Engineer: The target is a BclA C-terminal domain-containing protein from Eubacteriales.

Target sequence: MANGTQITLKPGYYLVSYHVSVYLRSAGFMQVTPSYNGAPHLELGIYSRTSEASTVGGSNTIVISVPSDTNFTLTYNSNAMSVEGAATVSVVKLQA

Starting minibinder sequence: SPYQVVLGQIQEDNDGNLFFLFGVYDEDGNPVAAFIISYDGEDLEIEDYLLLGDLTEEELEEILEEMYEIIEEFIRRFFRR

Predicted structure:
Amino acid sequence: MANGTQITLKPGYYLVSYHVSVYLRSAGFMQVTPSYNGAPHLELGIYSRTSEASTVGGSNTIVISVPSDTNFTLTYNSNAMSVEGAATVSVVKLQA
Amino acid sequence: SPYQVVLGQIQEDNDGNLFFLFGVYDEDGNPVAAFIISYDGEDLEIEDYLLLGDLTEEELEEILEEMYEIIEEFIRRFFRR
Repeated sequence: MANGTQITLKPGYYLVSYHVSVYLRSAGFMQVTPSYNGAPHLELGIYSRTSEASTVGGSNTIVISVPSDTNFTLTYNSNAMSVEGAATVSVVKLQA
Repeated sequence: SPYQVVLGQIQEDNDGNLFFLFGVYDEDGNPVAAFIISYDGEDLEIEDYLLLGDLTEEELEEILEEMYEIIEEFIRRFFRR
């Protein structure tokens, strides 16, 4: 699921939680970036690096404000071959 | 500076290096830049960046200085150096 996950959100406030893990076959990094409200938000993402072949990953839980319809997406980037990826995304609309 | 510098996540790799993820926003809350800055226990380095808006060289220097100050304060507070 790392790339291409797309969730359409109506205006409101949302609690969004995501977790991504992969096995990198060599030294390198994985980077997952959430995009919403028309822009990527790198600082809310996951950046995990290793100096040898290893499982890397992370998670984040954020609260976002959606002023108009938007797509929430997670984009995966890496400089090493990755396998055995797992990802979860949970979205809960908060009561206004 | 009219830009707001936001520290998001701090991550640690298997070797103990820290990675500071910054977002930079204009007055209207639009993202204009983002940075990943690493700390290896001695030096800070820019690992990656993304420019989304038209920032002048002077504005970039001010933003970088602010990010370094935030990192240095974090290090001082949590490592008592």

Analyst: All structures and binding effects here are computational predictions, with no experimental measurement behind them.

Engineer: The first mutant is L52Y, in a binder loop where the leucine rests against target P40. How does it fare?

Analyst: It ranks better than the start and becomes the working design. The tyrosine lies against target A39 and P40 and hydrogen-bonds to the P40 backbone. A ring with a hydroxyl can offer both packing and a polar bond, which probably explains the gain, though contacts shift elsewhere too.

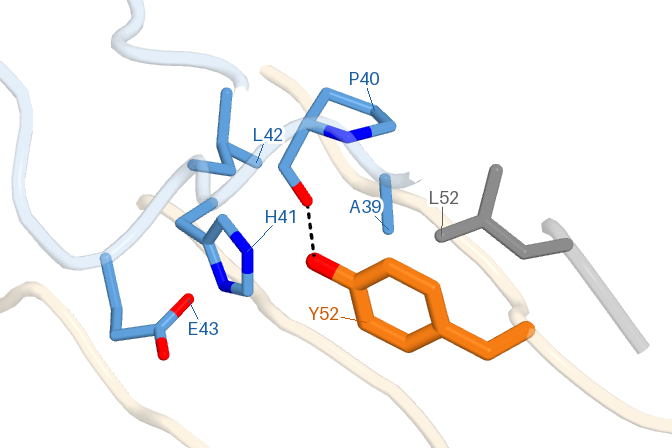
L52Y near target A39 and P40, with the old side chain gray, the new one orange and target residues blue. Each close-up shows one of several predicted models, with close polar atoms joined by dashes; the text follows the consensus of the predictions, so the two can differ.

Engineer: What about Q9V, on the binder's first strand? In the working design, the glutamine only grazes target G45, S59 and N60.

Analyst: It is predicted to be harmless but no help, so Q9 stays. Valine just brushes target E43 and N60, apparently trading one marginal contact for another.

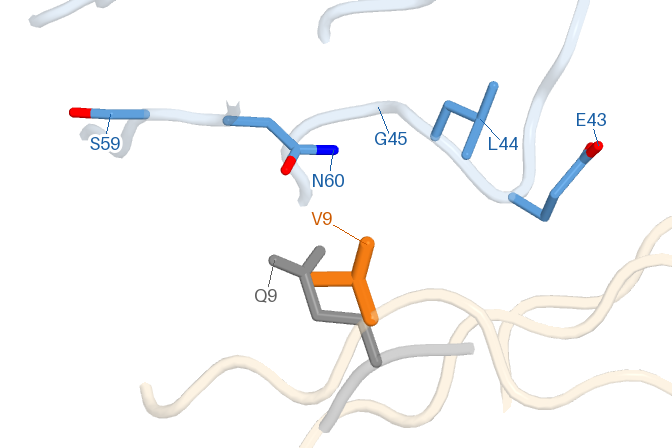
Q9V beside target E43, G45, S59 and N60.

Engineer: Suppose Q9H comes with Y25H and I36Y. On the second strand, Y25 hydrogen-bonds to target E43, and on the third, I36 packs against target L42 and Y47.

Analyst: That mutant scores far below the working design, with no reliable binding pose. A tyrosine may be too large for the isoleucine's place, or histidine too short to reach target E43, but the three effects can't be separated.

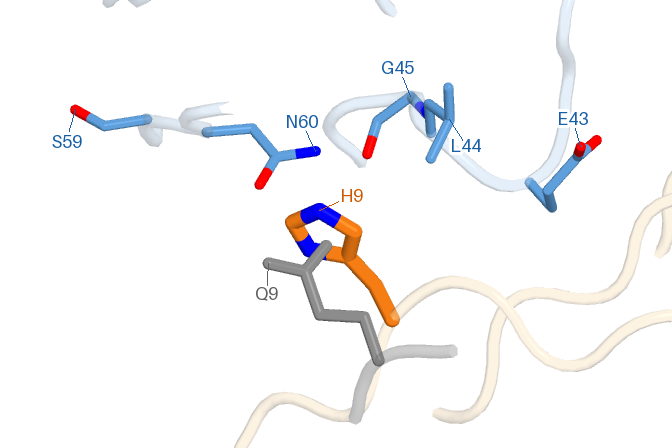
Q9H with target E43, G45, S59 and N60.

Engineer: And Q9L alone, replacing that loosely engaged glutamine?

Analyst: The modelled interface deteriorates, even though leucine packs against target N60. Since valine is tolerated, losing polarity can't be the whole reason. Leucine's shape may fit less well, but the contacts don't settle it.

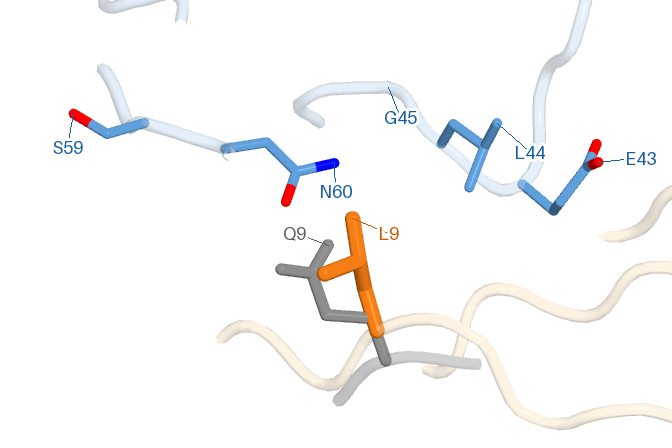
Q9L near target G45, S59 and N60.

Engineer: D15E lengthens an acidic residue in a binder loop. The aspartate hydrogen-bonds to target S51, including its backbone.

Analyst: This is predicted to be helpful, and E15 joins the working design. Glutamate keeps those bonds, adds one to target T50 and packs against both residues. The extra methylene probably lets the same carboxylate reach further along this hydroxyl-bearing stretch.

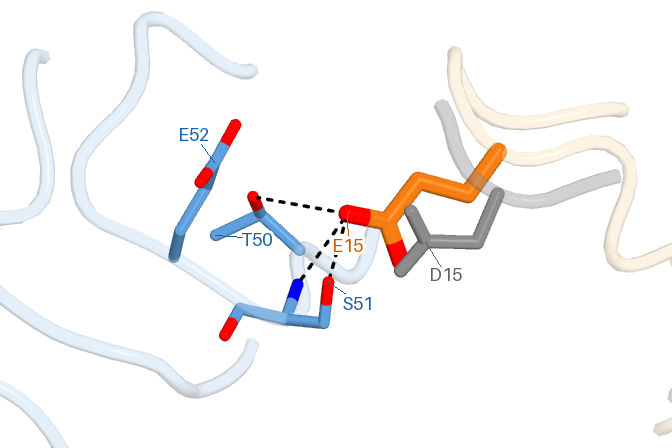
D15E beside target T50, S51 and E52.

Engineer: What does S38V do? That third-strand serine makes only glancing contact with target R49.

Analyst: The mutant ranks worse. Valine is just as peripheral, so its own contacts don't explain the drop. Elsewhere, binder Q9 rearranges and E15 loses its packing on target T50 and its bond to the S51 backbone, so the effect may be indirect.

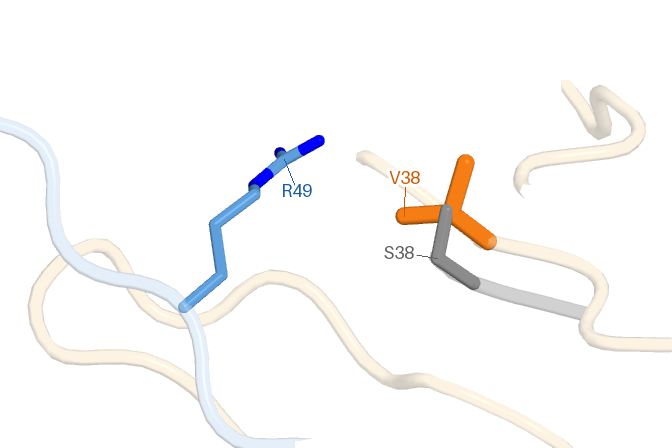
S38V next to target R49.

Engineer: Q11N shortens a first-strand glutamine that hydrogen-bonds to the backbone of target G45 and Y47.

Analyst: It is predicted to bind more weakly, so Q11 is retained. Asparagine keeps the bond to target Y47 but loses the one to G45. With the neighbours it has in this design, the shorter amide may be unable to bridge both.

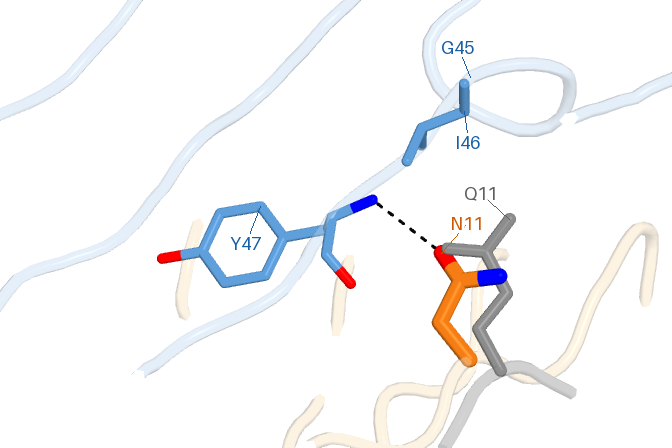
Q11N alongside target G45, I46 and Y47.

Engineer: How about P31V? This binder loop proline has no persistent contact with the target at this point.

Analyst: It scores level with the working design, and the proline remains. Valine only skims target H41 and E43, presumably too lightly to matter.

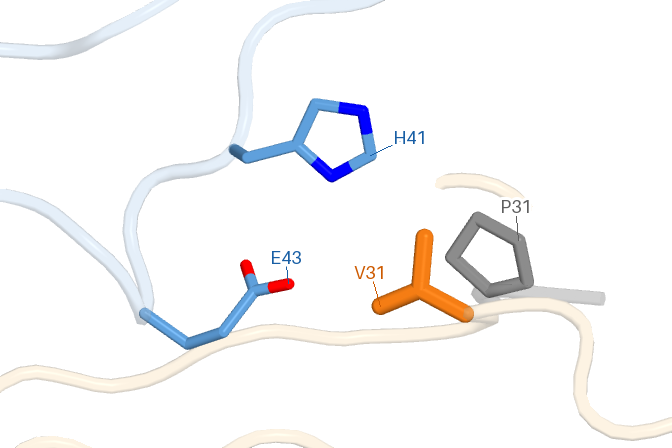
P31V near target H41 and E43.

Engineer: Now take Q9K, L21Y and Y52R together. Here Q9 hydrogen-bonds to target N60, second-strand L21 packs against target E43, and Y52 bonds to the backbone of target P40.

Analyst: The combination is predicted to be very harmful, and the binder finds no dependable placement. It adds two positive charges, puts a bulky ring on a contact strand and removes a helpful tyrosine. Any of these could be responsible.

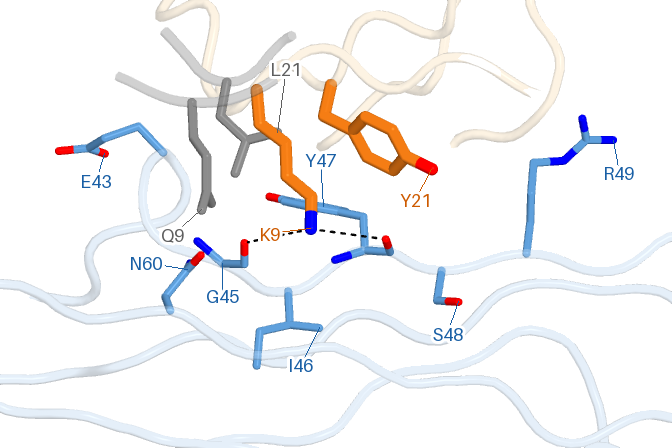
Q9K and L21Y with target E43, G45, Y47 and N60.

Engineer: Another mutant combines F19Y, L21I and Y49W. Binder F19, on the second strand, lies against target Y47 and R49, and L21 against target E43. Binder Y49, on the fourth strand, hardly reaches target L42.

Analyst: It ranks far worse, with no trustworthy pose to inspect. The mutations look conservative, but an added hydroxyl, a shifted branch point or a larger ring could each upset close packing. None can be singled out.

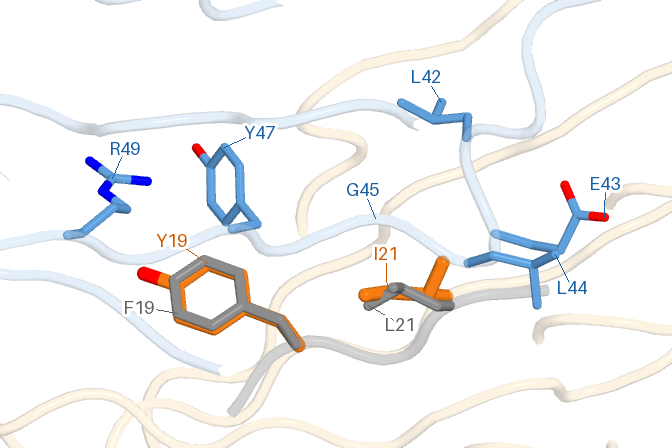
L21I and F19Y facing target L42, E43, Y47 and R49.

Engineer: What happens with D48Y, L50E and F79V? On the binder's fourth strand, D48 hydrogen-bonds to target Q31 and touches L42, while L50 packs against target P40 and L42. Binder F79, in the helix, has no lasting target contact.

Analyst: The modelled interface improves, and all three are carried forward. Binder Y48 packs against target Q31 and L42, E50 scarcely touches L42, and V79 makes no steady contact. Binder Q9 also gains a backbone-to-backbone bond with target E43. A ring plausibly suits the target's leucine better than a carboxylate does, but the credit belongs to the set.

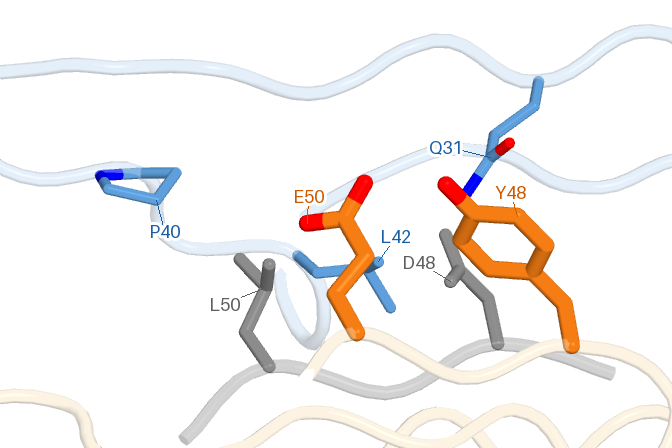
D48Y and L50E around target Q31, P40 and L42.

Engineer: Next is N17M, on the binder's second strand, where the asparagine lies at the fringe of target R49.

Analyst: This one scores below the working design. Methionine gains no real contact, while binder E47 loses its hydrogen bond to target Y47 and its packing against Y47 and R49. The cost may come from disturbing that glutamate.

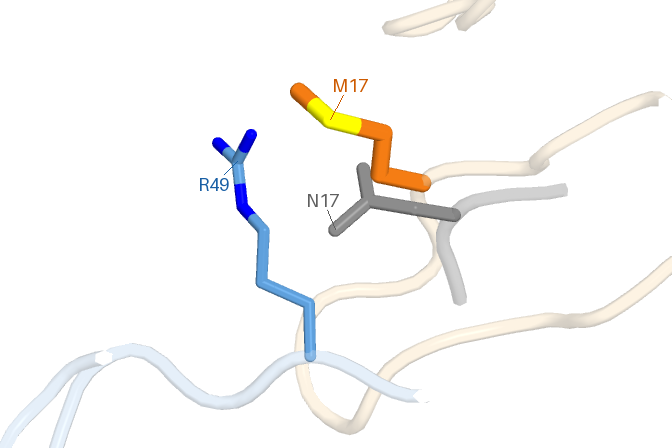
N17M close to target R49.

Engineer: Consider Q9L with F19Q. Binder Q9 now pairs backbones with target E43, bonds to the backbone of G45 and S59, and packs against N60. Binder F19 still rests on target Y47 and R49.

Analyst: The pair is predicted to bind much more weakly, and no convincing pose emerges. Q9L is already unfavorable alone in an earlier design, and F19Q removes a ring well suited to packing against tyrosine and arginine. Both may contribute.

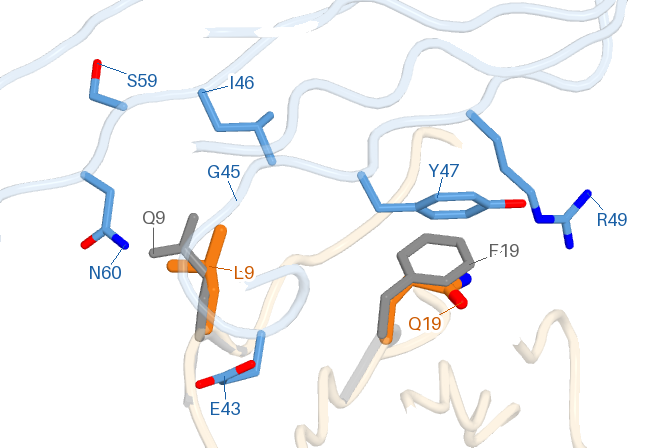
Q9L and F19Q with target E43, Y47, R49 and N60.

Engineer: What about Q9N, Q11N and I71V? Q9 has those same contacts, and Q11 packs against target I46 and bonds to the Y47 backbone. Binder I71 sits in the helix, without regular target contact.

Analyst: Together they rank better and give the new working design. N9 preserves the glutamine's contacts, N11 bonds to the backbone of target Y47 and G57, and V71 stays off the interface. Binder F19 gains packing on target S48, and L21 on I46. Shortening both amides may let the sheet sit closer. Since Q11N alone is unfavorable earlier, its effect seems to depend on context.

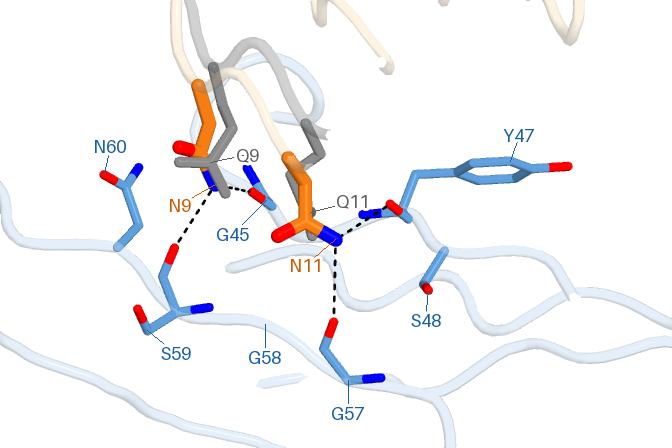
Q9N and Q11N along target G45, Y47, G57, S59 and N60.

Engineer: Then there are three tyrosines at once: E15Y, L21Y and E50Y. Binder E15 bonds to and packs against target S51, L21 contacts target E43, G45 and I46, and E50 only grazes target L42.

Analyst: The modelled interface deteriorates sharply, leaving no credible pose. Crowding at binder position 21 would fit both mutants containing L21Y, but that mutation never appears alone, and losing the E15 carboxylate could matter as much.

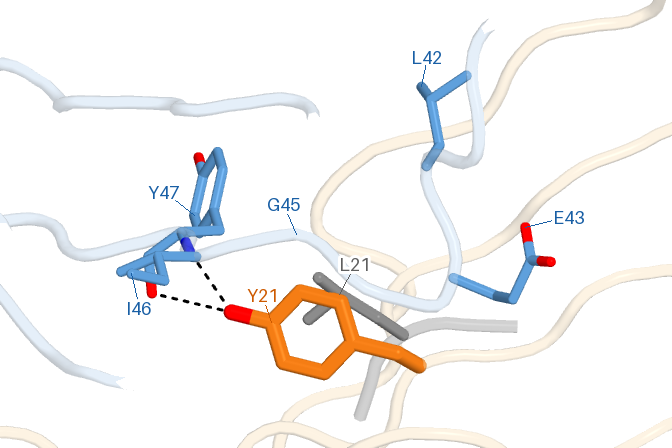
L21Y against target E43, G45 and I46.

Engineer: How do N11I, E15N and Y48E fare? Binder N11 bonds to the backbone of target Y47 and G57, E15 holds target S51, and Y48 lies against target Q31 and L42.

Analyst: They score far below the working design, and the binder's position becomes uncertain. Isoleucine has no side-chain group for hydrogen bonding, asparagine has less reach than glutamate, and Y48E puts a charge beside a leucine. These are plausible costs, with unknown shares.

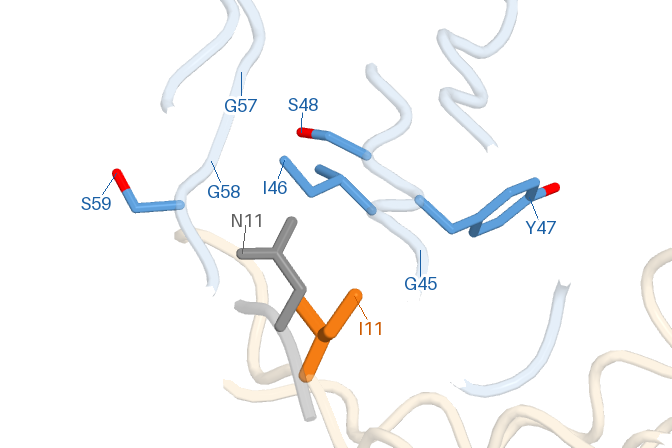
N11I near target I46, Y47 and G57.

Engineer: What does S38V do in the current working design? The serine is still only just in touch with target R49.

Analyst: Here it ranks about the same, and the serine is kept. Valine again hardly meets target R49, while binder N11 loses its bond to target G57 and F19 its packing on S48. The contacts don't explain why the penalty disappears, but valine helps in neither design.

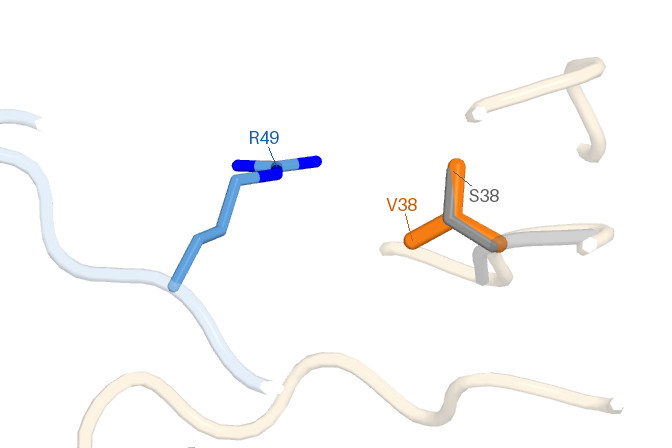
S38V beside target R49.

Engineer: And F22I with F74Y? Binder F22, on the second strand, brushes target E43, and F74, in the helix, has no stable target contact.

Analyst: The mutant is predicted to bind more tightly, and both mutations are kept. Neither new residue engages the target any more than the old one. However, binder Y25 regains a hydrogen bond to target H41, and binder P31 packs against target A39 again. A change in the binder's internal packing may be the cause, though neither mutation is isolated.

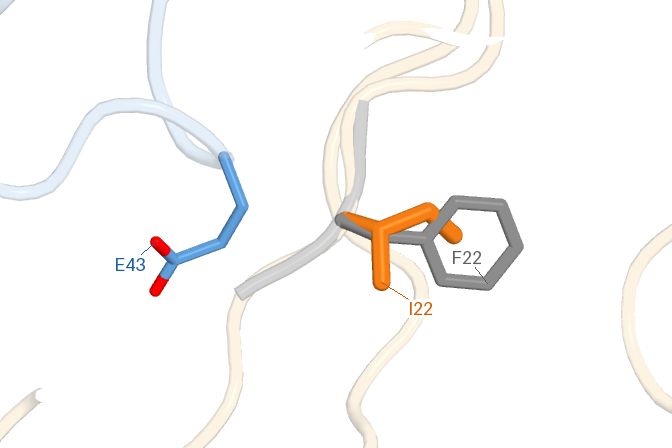
F22I near target E43.

Engineer: Which design comes out best overall?

Analyst: That last one. It ranks far better than the start and has a confidently predicted interface. It carries Q9N, Q11N, D15E, F22I, D48Y, L50E, L52Y, I71V, F74Y and F79V.

Final sequence: SPYQVVLGNINEDNEGNLFFLIGVYDEDGNPVAAFIISYDGEDLEIEYYELYGDLTEEELEEILEEMYEIVEEYIRRFVRR

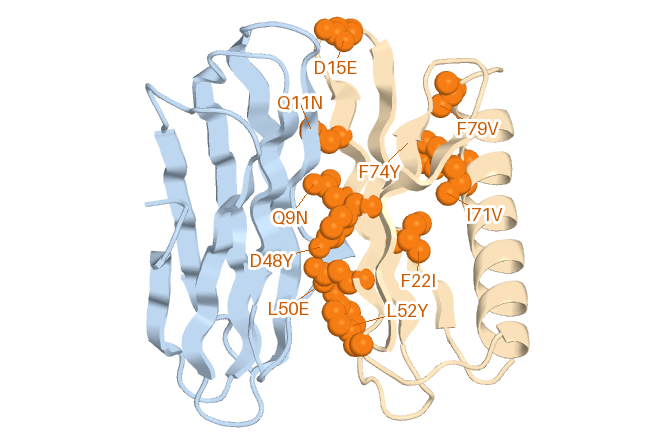
The whole final complex, with the target pale blue, the binder pale orange and side chains that differ from the start as orange spheres.

Engineer: So what does this target want from a binder?

Analyst: The predictions favor a sheet that combines hydrogen bonds to the target's backbone with hydrophobic packing. At binder positions 9 and 11, the best design has two short amides, adopted together, which bond to the backbone of target E43, G45, S59 and Y47. Beside them, binder F19, L21, A34 and I36 form a nonpolar face over the target's stretch from L42 to R49.

Around that face, the predictions favor glutamate at binder position 15, reaching target S51, and tyrosine at 52, against target P40. The best design also has tyrosine at 48, covering target Q31 and L42, and retains Y25, bonded to target H41 and E43, and E47, in a salt bridge with target R49.

They argue against leucine at binder position 9, methionine at 17 and valine at 38, which is neutral at best. Every mutant that alters binder F19, L21 or I36 loses its reliable pose, so that face looks best preserved, although each of those mutants carries other changes too.